Q: Which surface of Eubacteriales thiamine-phosphate synthase does this nanobody cover?

Target: MNKNMIYVVTNRNLIKEENFYEAIERCSQASIDGLILREKDLSTDELLEMAKRVKVITNKYHIPLIINGNIEVAKKINSYGCHLSYKDIPNNYHKEGLKLGASIHSVEEAIESERLGVDYIIAGNIFETDCKPGLIGKGIEFLEEIKSRVSIPIIAIGGIDIDNAKKVINAGVNGVAIMSSAMNDINNRFINKLREEVEENI

Starting nanobody: QLQLVESGGGLVQAGGSMRLSCAASGSIINSLIGWHRQAPGKQRELVAAIKGTYIKYDDSVKGRFTISRDNTKNTVYLQMNSLKVEDTAVYYCARKIREITYEGTYWGQGTQVTVSS

Predicted complex (target, then binder):
């Protein structure tokens, strides 16, 4: 089973010092396993133009690029994959080479996403996070239950940091996703520490 | 992309230096690449690894060995300084591929390093 993956999820509104493309290039140089372009306020045309520029960067560093929320953009740029909310999973999707991921927030959604043929799931939020204040984390037990019910890869998201990442991986999930911690990560210090915590069996 | 060839091994006197090379048949950008070694009668053990800006060393080689890469030559290096008899082993280069639905490890054939007193 594939393990110890680190994914970065974008949010340009969290970036304080770098411009967006500088932050993408910095993240792409880090020890990450994929980048999910998630800029929810953009129109399809705006997302397409951004995705073209992001793909030039991620291709330079051989980082899989996943488009959040817009299958047509993913197809047009021939990205590695597309990531959708559970409610948006198409019933009759023909993948045509794209990996399809789903965000899930319950065990039932995880089971149904597998049945619908998605390639992986992102389960969240596991811990409370500043990005979504007031949202109670679902905890490690949520991950353990999902792991017992599905066979597809599970990526955990929400409140994951240096102090809890190993516990998340030990629940049997295949990786973690980070957003705010990556958007302002000077010299990739956070990502490098996270890799050290999760990567025990090189 | 599936082929790794180690070179640079041989006989060296204790206290000496040696540089190993791991040439890949394809791009090594954003690859997790490690050097492992296997001494006679022992299990293969990690020596050093590199992926992006992340570098890891086994405690036994910290300060003496340096891993580096040249992406234009698709090559990873292991600079070994202050060599000890205990460093005698076959050194293997490995590349780990980690994707959402796939994982694989590709090994080179190994290069012998012998450190004499």
């Amino acid at each position: 089973m594939n393990k110890n993956m680190i994914y970065v999820v974008t949010n340009r509104n969290l970036i304080k010092e770098e411009n967006f493309y500088e932050a993408i290039e910095r993240c792409s140089q880090a020890s990450i396993d994929g980048l999910i372009l998630r800029e929810k306020d953009l129109s399809t045309d705006e997302l397409l133009e951004m995705a073209k520029r992001v793909k030039v960067i991620t291709n330079k560093y051989h980082i899989p690029l996943i488009i959040n929320g817009n299958i047509e953009v993913a197809k047009k740029i021939n990205s590695y994959g597309c990531h959708l909310s559970y409610k948006d999973i198409p019933n009759n999707y023909h993948k045509e080479g794209l990996k399809l991921g789903a965000s899930i927030h319950s065990v039932e959604e995880a089971i149904e996403s597998e049945r619908l043929g998605v390639d992986y799931i992102i389960a969240g939020n596991i811990f409370e996070t500043d990005c979504k204040p007031g949202l109670i984390g679902k905890g490690i037990e949520f991950l353990e239950e999902i792991k017992s019910r599905v066979s597809i890869p599970i990526i955990a998201i929400g409140g994951i940091d240096i102090d809890n990442a190993k516990k998340v991986i030990n629940a049997g999930v295949n990786g973690v996703a980070i957003m705010s911690s990556a958007m302002n990560d000077i010299n990739n210090r956070f990502i490098n520490k996270l890799r050290e915590e999760v990567e025990e069996n090189i | 992309q599936l082929q790794l060839v180690e070179s640079g091994g041989g006989l060296v006197q204790a206290g000496g230096s040696m540089r190993l090379s791991c040439a890949a048949s394809g791009s090594i950008i954003n690859s997790l690449i490690g050097w492992h070694r296997q001494a006679p009668g022992k299990q293969r053990e990690l020596v050093a690894a590199i992926k992006g800006t992340y570098i890891k060393y086994d405690d036994s080689v910290k300060g003496r060995f340096t891993i580096s890469r040249d992406n234009t030559k698709n090559t990873v290096y292991l600079q070994m300084n202050s060599l000890k008899v205990e460093d005698t082993a076959v050194y293997y280069c490995a590349r780990k591929i980690r994707e959402i639905t796939y994982e694989g490890t590709y090994w080179g054939q190994g290069t012998q390093v012998t450190v004499s007193s």

A: It covers both ends of the target chain, the stretches around Gln29 and His62, and a hydrophobic patch including Met5, Tyr7 and Tyr120. Numbering is sequential along each chain, not by antibody convention. All structures and binding effects here are predicted rather than measured.

Q: With the starting nanobody as the reference, how does S27T+N30S+I100T fare?

A: It comes out about level in the prediction. In CDR1, Thr27 rests against target His62, but Ser30 loses the hydrogen bond to that residue's backbone. In CDR3, Thr100 leaves the hydrophobic patch. The contacts don't explain why these losses are tolerated.

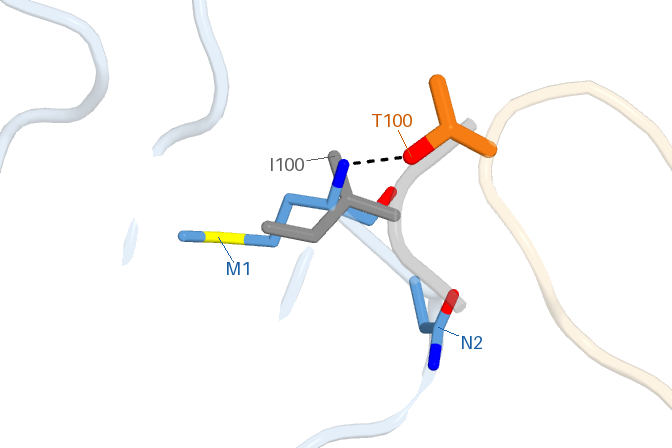
I100T near target Met1 and Asn2, with the old binder overlaid on the new pose, the old side chain gray, the new orange and target residues blue. Throughout, dashed lines are the polar contacts of just the one model drawn; the discussion ignores those that don't recur across predictions.

Q: What about T53D, in CDR2?

A: The calculation has no real preference, so the reference stays. Like threonine, aspartate hydrogen-bonds to the target's Gln29 backbone and Asn192, and it also reaches Asn188.

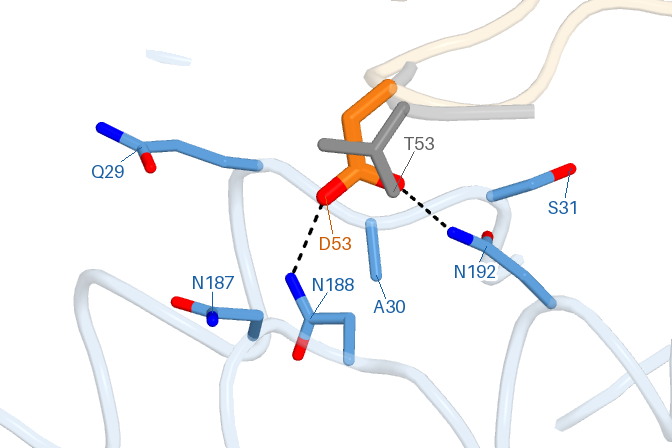
T53D beside target Gln29, Asn188 and Asn192.

Q: And T53L?

A: It is strongly disfavored by the calculation, with no reliable binding arrangement. Leucine's side chain cannot replace threonine's hydrogen bond to target Asn192, suggesting that this spot needs a polar partner.

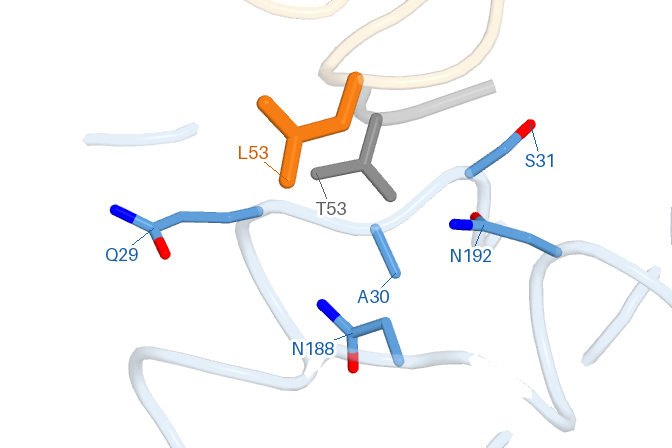
T53L with target Gln29, Asn188 and Asn192.

Q: How does I29Y+K51L+E103Y do, with a mutation in each CDR?

A: This candidate is inferior by the score. Tyr29 keeps isoleucine's contact with target Tyr61 but not His62, while Tyr103 adds target Met1. Leu51 gives up lysine's salt bridge to target Asp33, which binder Arg98 takes over. No single mutation can be blamed.

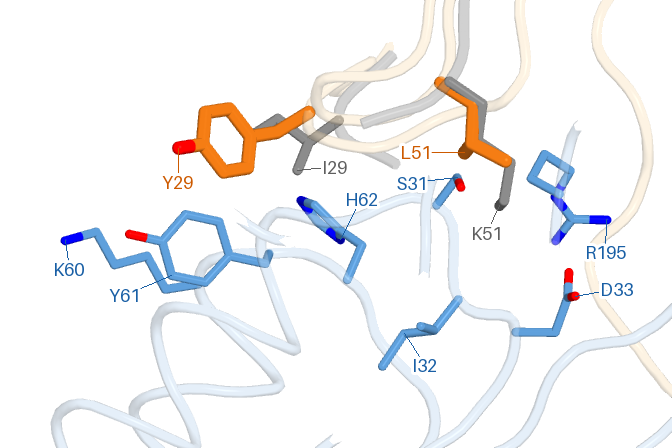
I29Y+K51L near target Asp33, Tyr61 and His62.

Q: What does S27G do in CDR1?

A: The score is essentially unchanged. Serine and glycine both only graze target His62, so the hydroxyl probably contributes little.

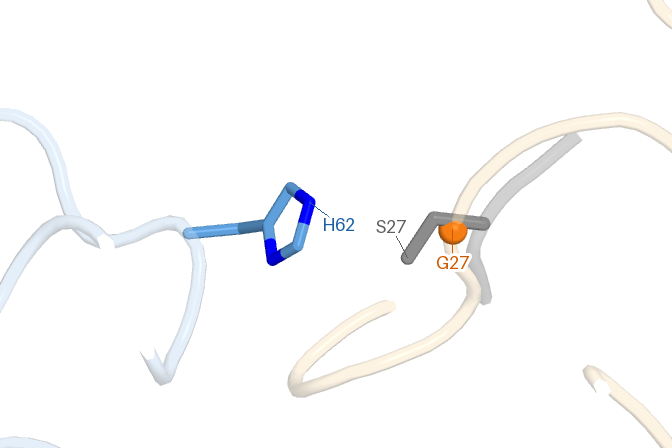
S27G beside target His62.

Q: And Y54R+R98W+E99R?

A: It comes out far behind in the prediction and cannot be placed with confidence. In the reference, CDR2's Tyr54 lies against target Arg195 and Glu196, and CDR3's Arg98 pairs with target Glu199. Losing that salt bridge, or adding positive charge beside Arg195, may be costly.

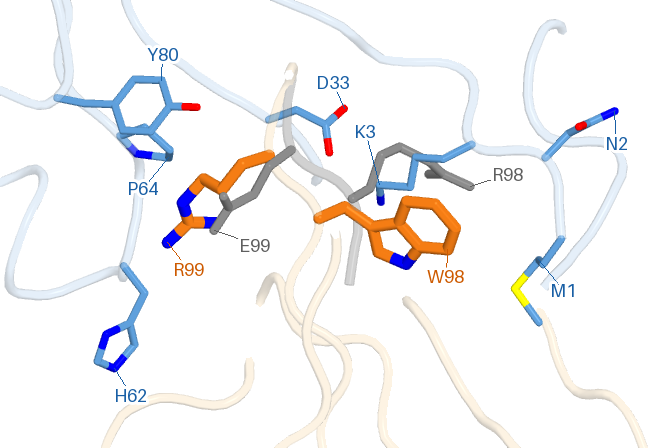
R98W+E99R near target Asn2, Lys3 and Asp33.

Q: What happens with G52D+R98F+E99A?

A: The calculation heavily disfavors it, leaving its position uncertain. Binder Arg98's salt bridge is again removed, and aspartate may crowd the spot where CDR2's Gly52 skims target Gln29, Ala30 and Ser31.

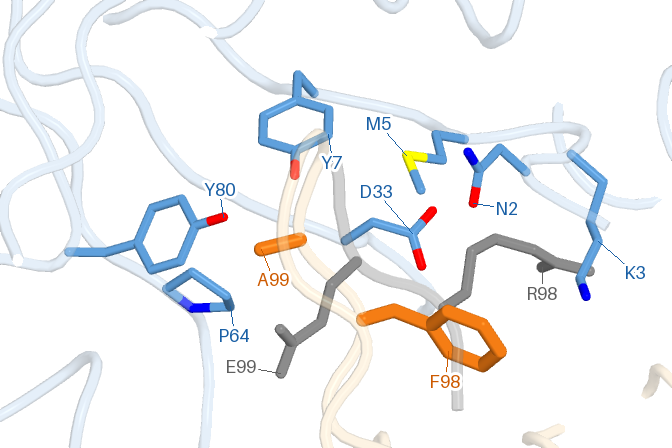
R98F+E99A near target Lys3, Met5 and Asp33.

Q: How about I29L+K96Y+T101I?

A: It comes out behind in the prediction. Leu29 preserves the contacts with target Tyr61 and His62. In CDR3, hydrogen bonds to the target's Asn201 backbone and Lys99 give way to packing, Tyr96 against target Ile202 and Ile101 against target Lys99 and Asp119. That may be a poor trade on a partly charged surface.

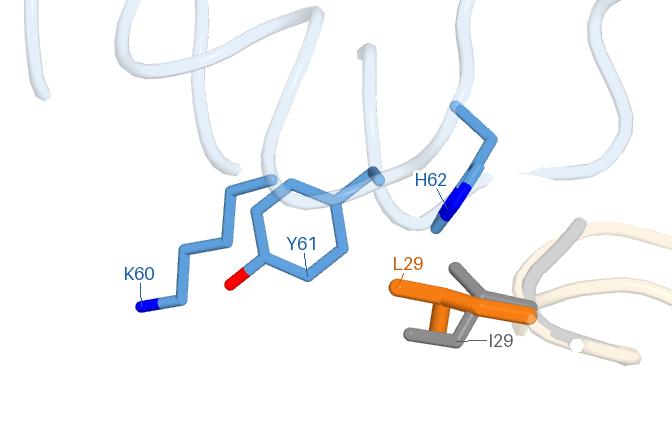
I29L beside target Tyr61 and His62.

Q: And K56V+Y102Q+E103L?

A: By the score it is far inferior, and no dependable complex emerges. Originally, CDR2's Lys56 leans on target Ile202, while CDR3's Tyr102 backbone and Glu103 meet target Asn2. Contacts at either end of the target chain may suffer.

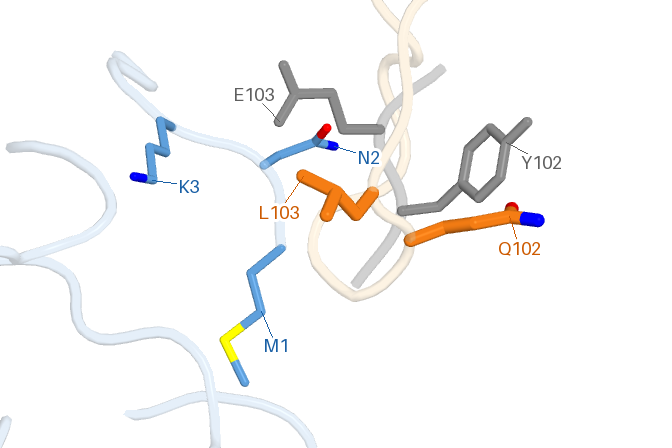
Y102Q+E103L near target Met1, Asn2 and Lys3.

Q: What does L32N do in CDR1?

A: It roughly ties with the reference in the prediction. Asparagine, like leucine, hardly reaches target Glu199 and Ile202. Target Asp33 switches its salt bridge from binder Lys51 to Arg98.

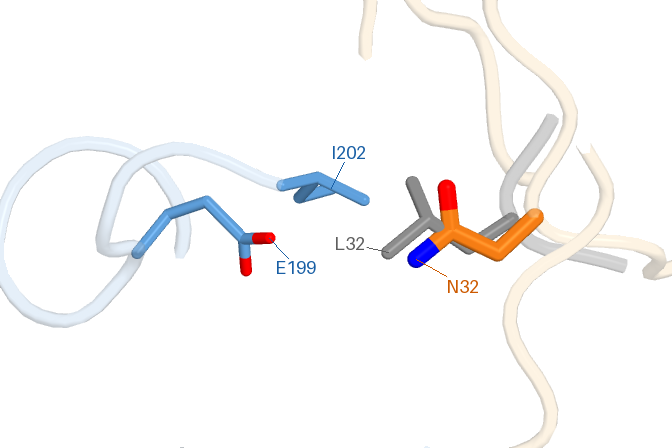
L32N near target Glu199 and Ile202.

Q: How does Y54H+E99N+T101Y fare?

A: It is sharply disfavored by the calculation, with no settled placement. Histidine offers target Arg195 and Glu196 a smaller ring, and tyrosine may not reproduce Thr101's hydrogen bond to target Lys99. Either could matter.

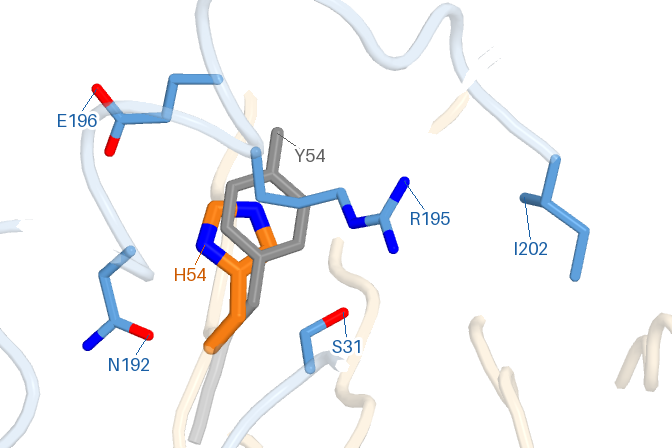
Y54H beside target Asn192, Arg195 and Glu196.

Q: And Y54H+I100V+Y102F?

A: This candidate also falls far behind in the prediction, its orientation unresolved. Valine has less bulk for the target's hydrophobic patch, though threonine there is tolerated in another combination. The recurring Y54H is a suspect, but is not tested alone.

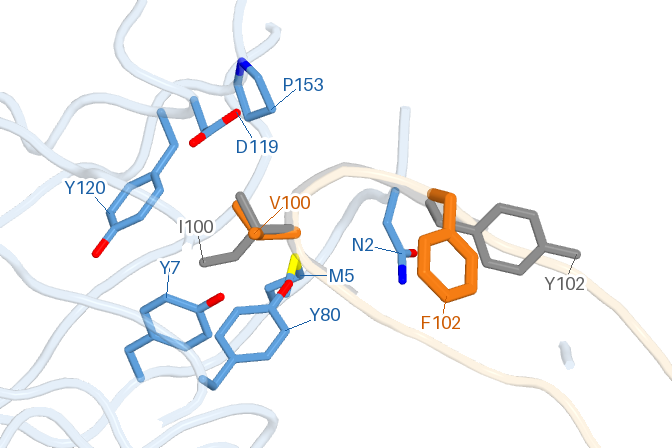
I100V+Y102F near target Asn2, Met5, Tyr7 and Tyr120.

Q: What about L32W?

A: It is favored by the calculation and becomes the reference. Where leucine only brushes the surface, tryptophan lies against target Arg195, Glu199 and Ile202. Its broad ring probably fills space that neither leucine nor asparagine spans. The gain comes despite losing binder Lys51's salt bridge and Arg98's hydrogen bond to the target's Lys3 backbone.

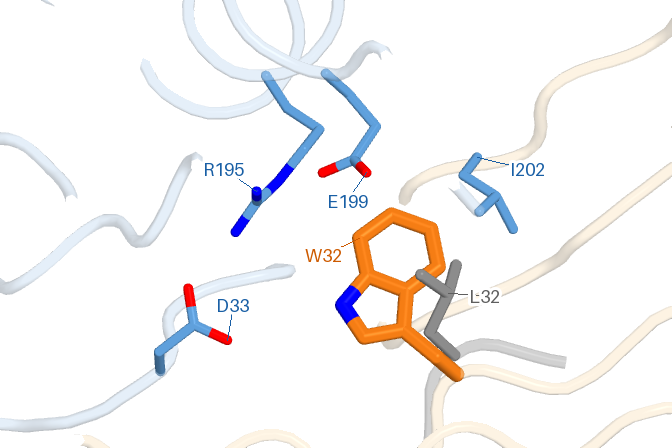
L32W with target Arg195, Glu199 and Ile202.

Q: On that reference, how does I28D+I29Y+T53D do?

A: It is superior by the score, and all three mutations join the reference. In CDR1, Asp28 just reaches target His62, Tyr29 trades target Tyr61 and His62 for Ile63, Pro64 and Tyr80, and Asn30 gains hydrogen bonds to the target backbone. Asp53 bonds to target Asn188 instead of Asn192. Better CDR1 seating may explain this, but credit is uncertain: earlier, T53D alone is neutral and I29Y belongs to a losing candidate.

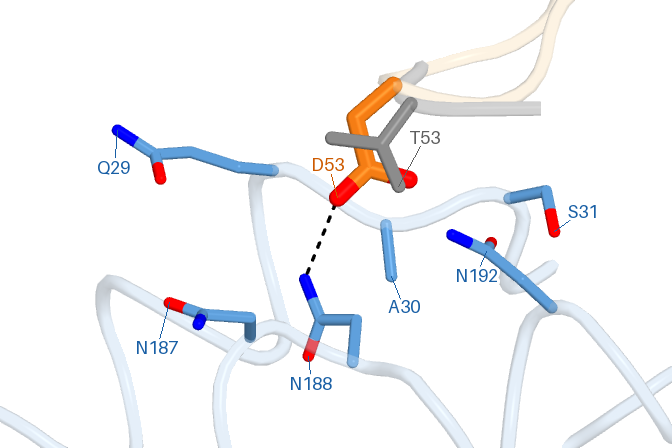
T53D among target Gln29, Asn188 and Asn192.

Q: What happens with A49F+K51A+I100Y?

A: The prediction puts it far behind, without a trustworthy complex. In the current reference, binder Ala49 touches target Ile202, Lys51 again pairs with target Asp33, and Ile100 sits in the hydrophobic patch. The new rings may overcrowd their sites, while alanine removes the salt bridge.

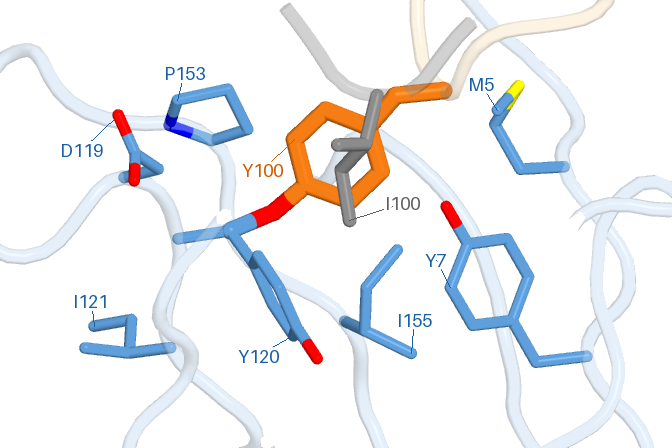
I100Y near target Met5, Tyr7, Tyr120 and Pro153.

Q: And D53I?

A: It is greatly inferior by the score. Isoleucine loses aspartate's hydrogen bonds to target Gln29 and Asn188, and binder Asn30 loses its bonds to target Ala30 and Ile32. As with leucine, a hydrophobic side chain seems ill suited to this polar site.

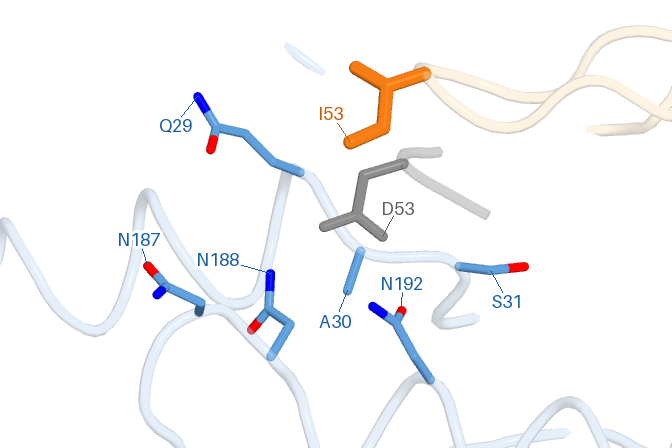
D53I beside target Gln29, Asn188 and Asn192.

Q: Which design is best overall?

A: I28D+I29Y+L32W+T53D comes out far ahead of the start in the prediction, with a confidently modelled interface.

Final nanobody: QLQLVESGGGLVQAGGSMRLSCAASGSDYNSWIGWHRQAPGKQRELVAAIKGDYIKYDDSVKGRFTISRDNTKNTVYLQMNSLKVEDTAVYYCARKIREITYEGTYWGQGTQVTVSS

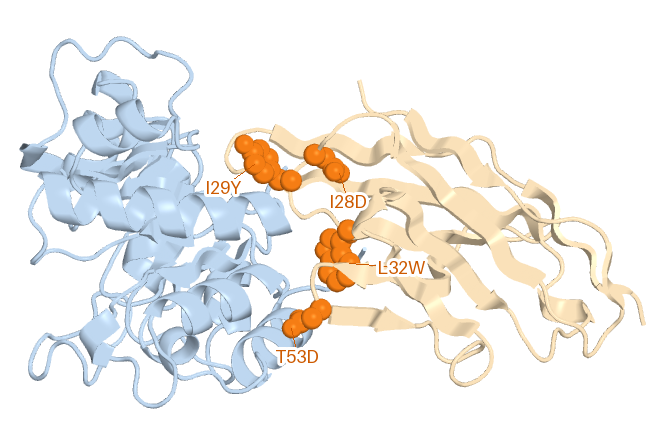
The final complex, with the target pale blue, the binder pale orange and the I28D+I29Y+L32W+T53D side chains as orange spheres.

Q: What does this target want from a binder?

A: The predictions favor a large aromatic at binder position 32, against the target's C-terminal end, and a small hydrogen-bonding residue, threonine or aspartate, at 53. Single mutations support both.

Less certainly, they favor keeping binder Tyr29 near target Pro64 and Tyr80, Asn30 along the target backbone, and Tyr54 against target Arg195 and Glu196. Binder Lys51 and Arg98 supply positive partners for target Asp33 and Glu199, while aliphatic Ile100 covers the hydrophobic patch and neighboring CDR3 backbone holds target Asn2.

They argue against hydrophobic residues at binder position 53, and against combinations that replace Tyr54 or strip the charge from Lys51 or Arg98.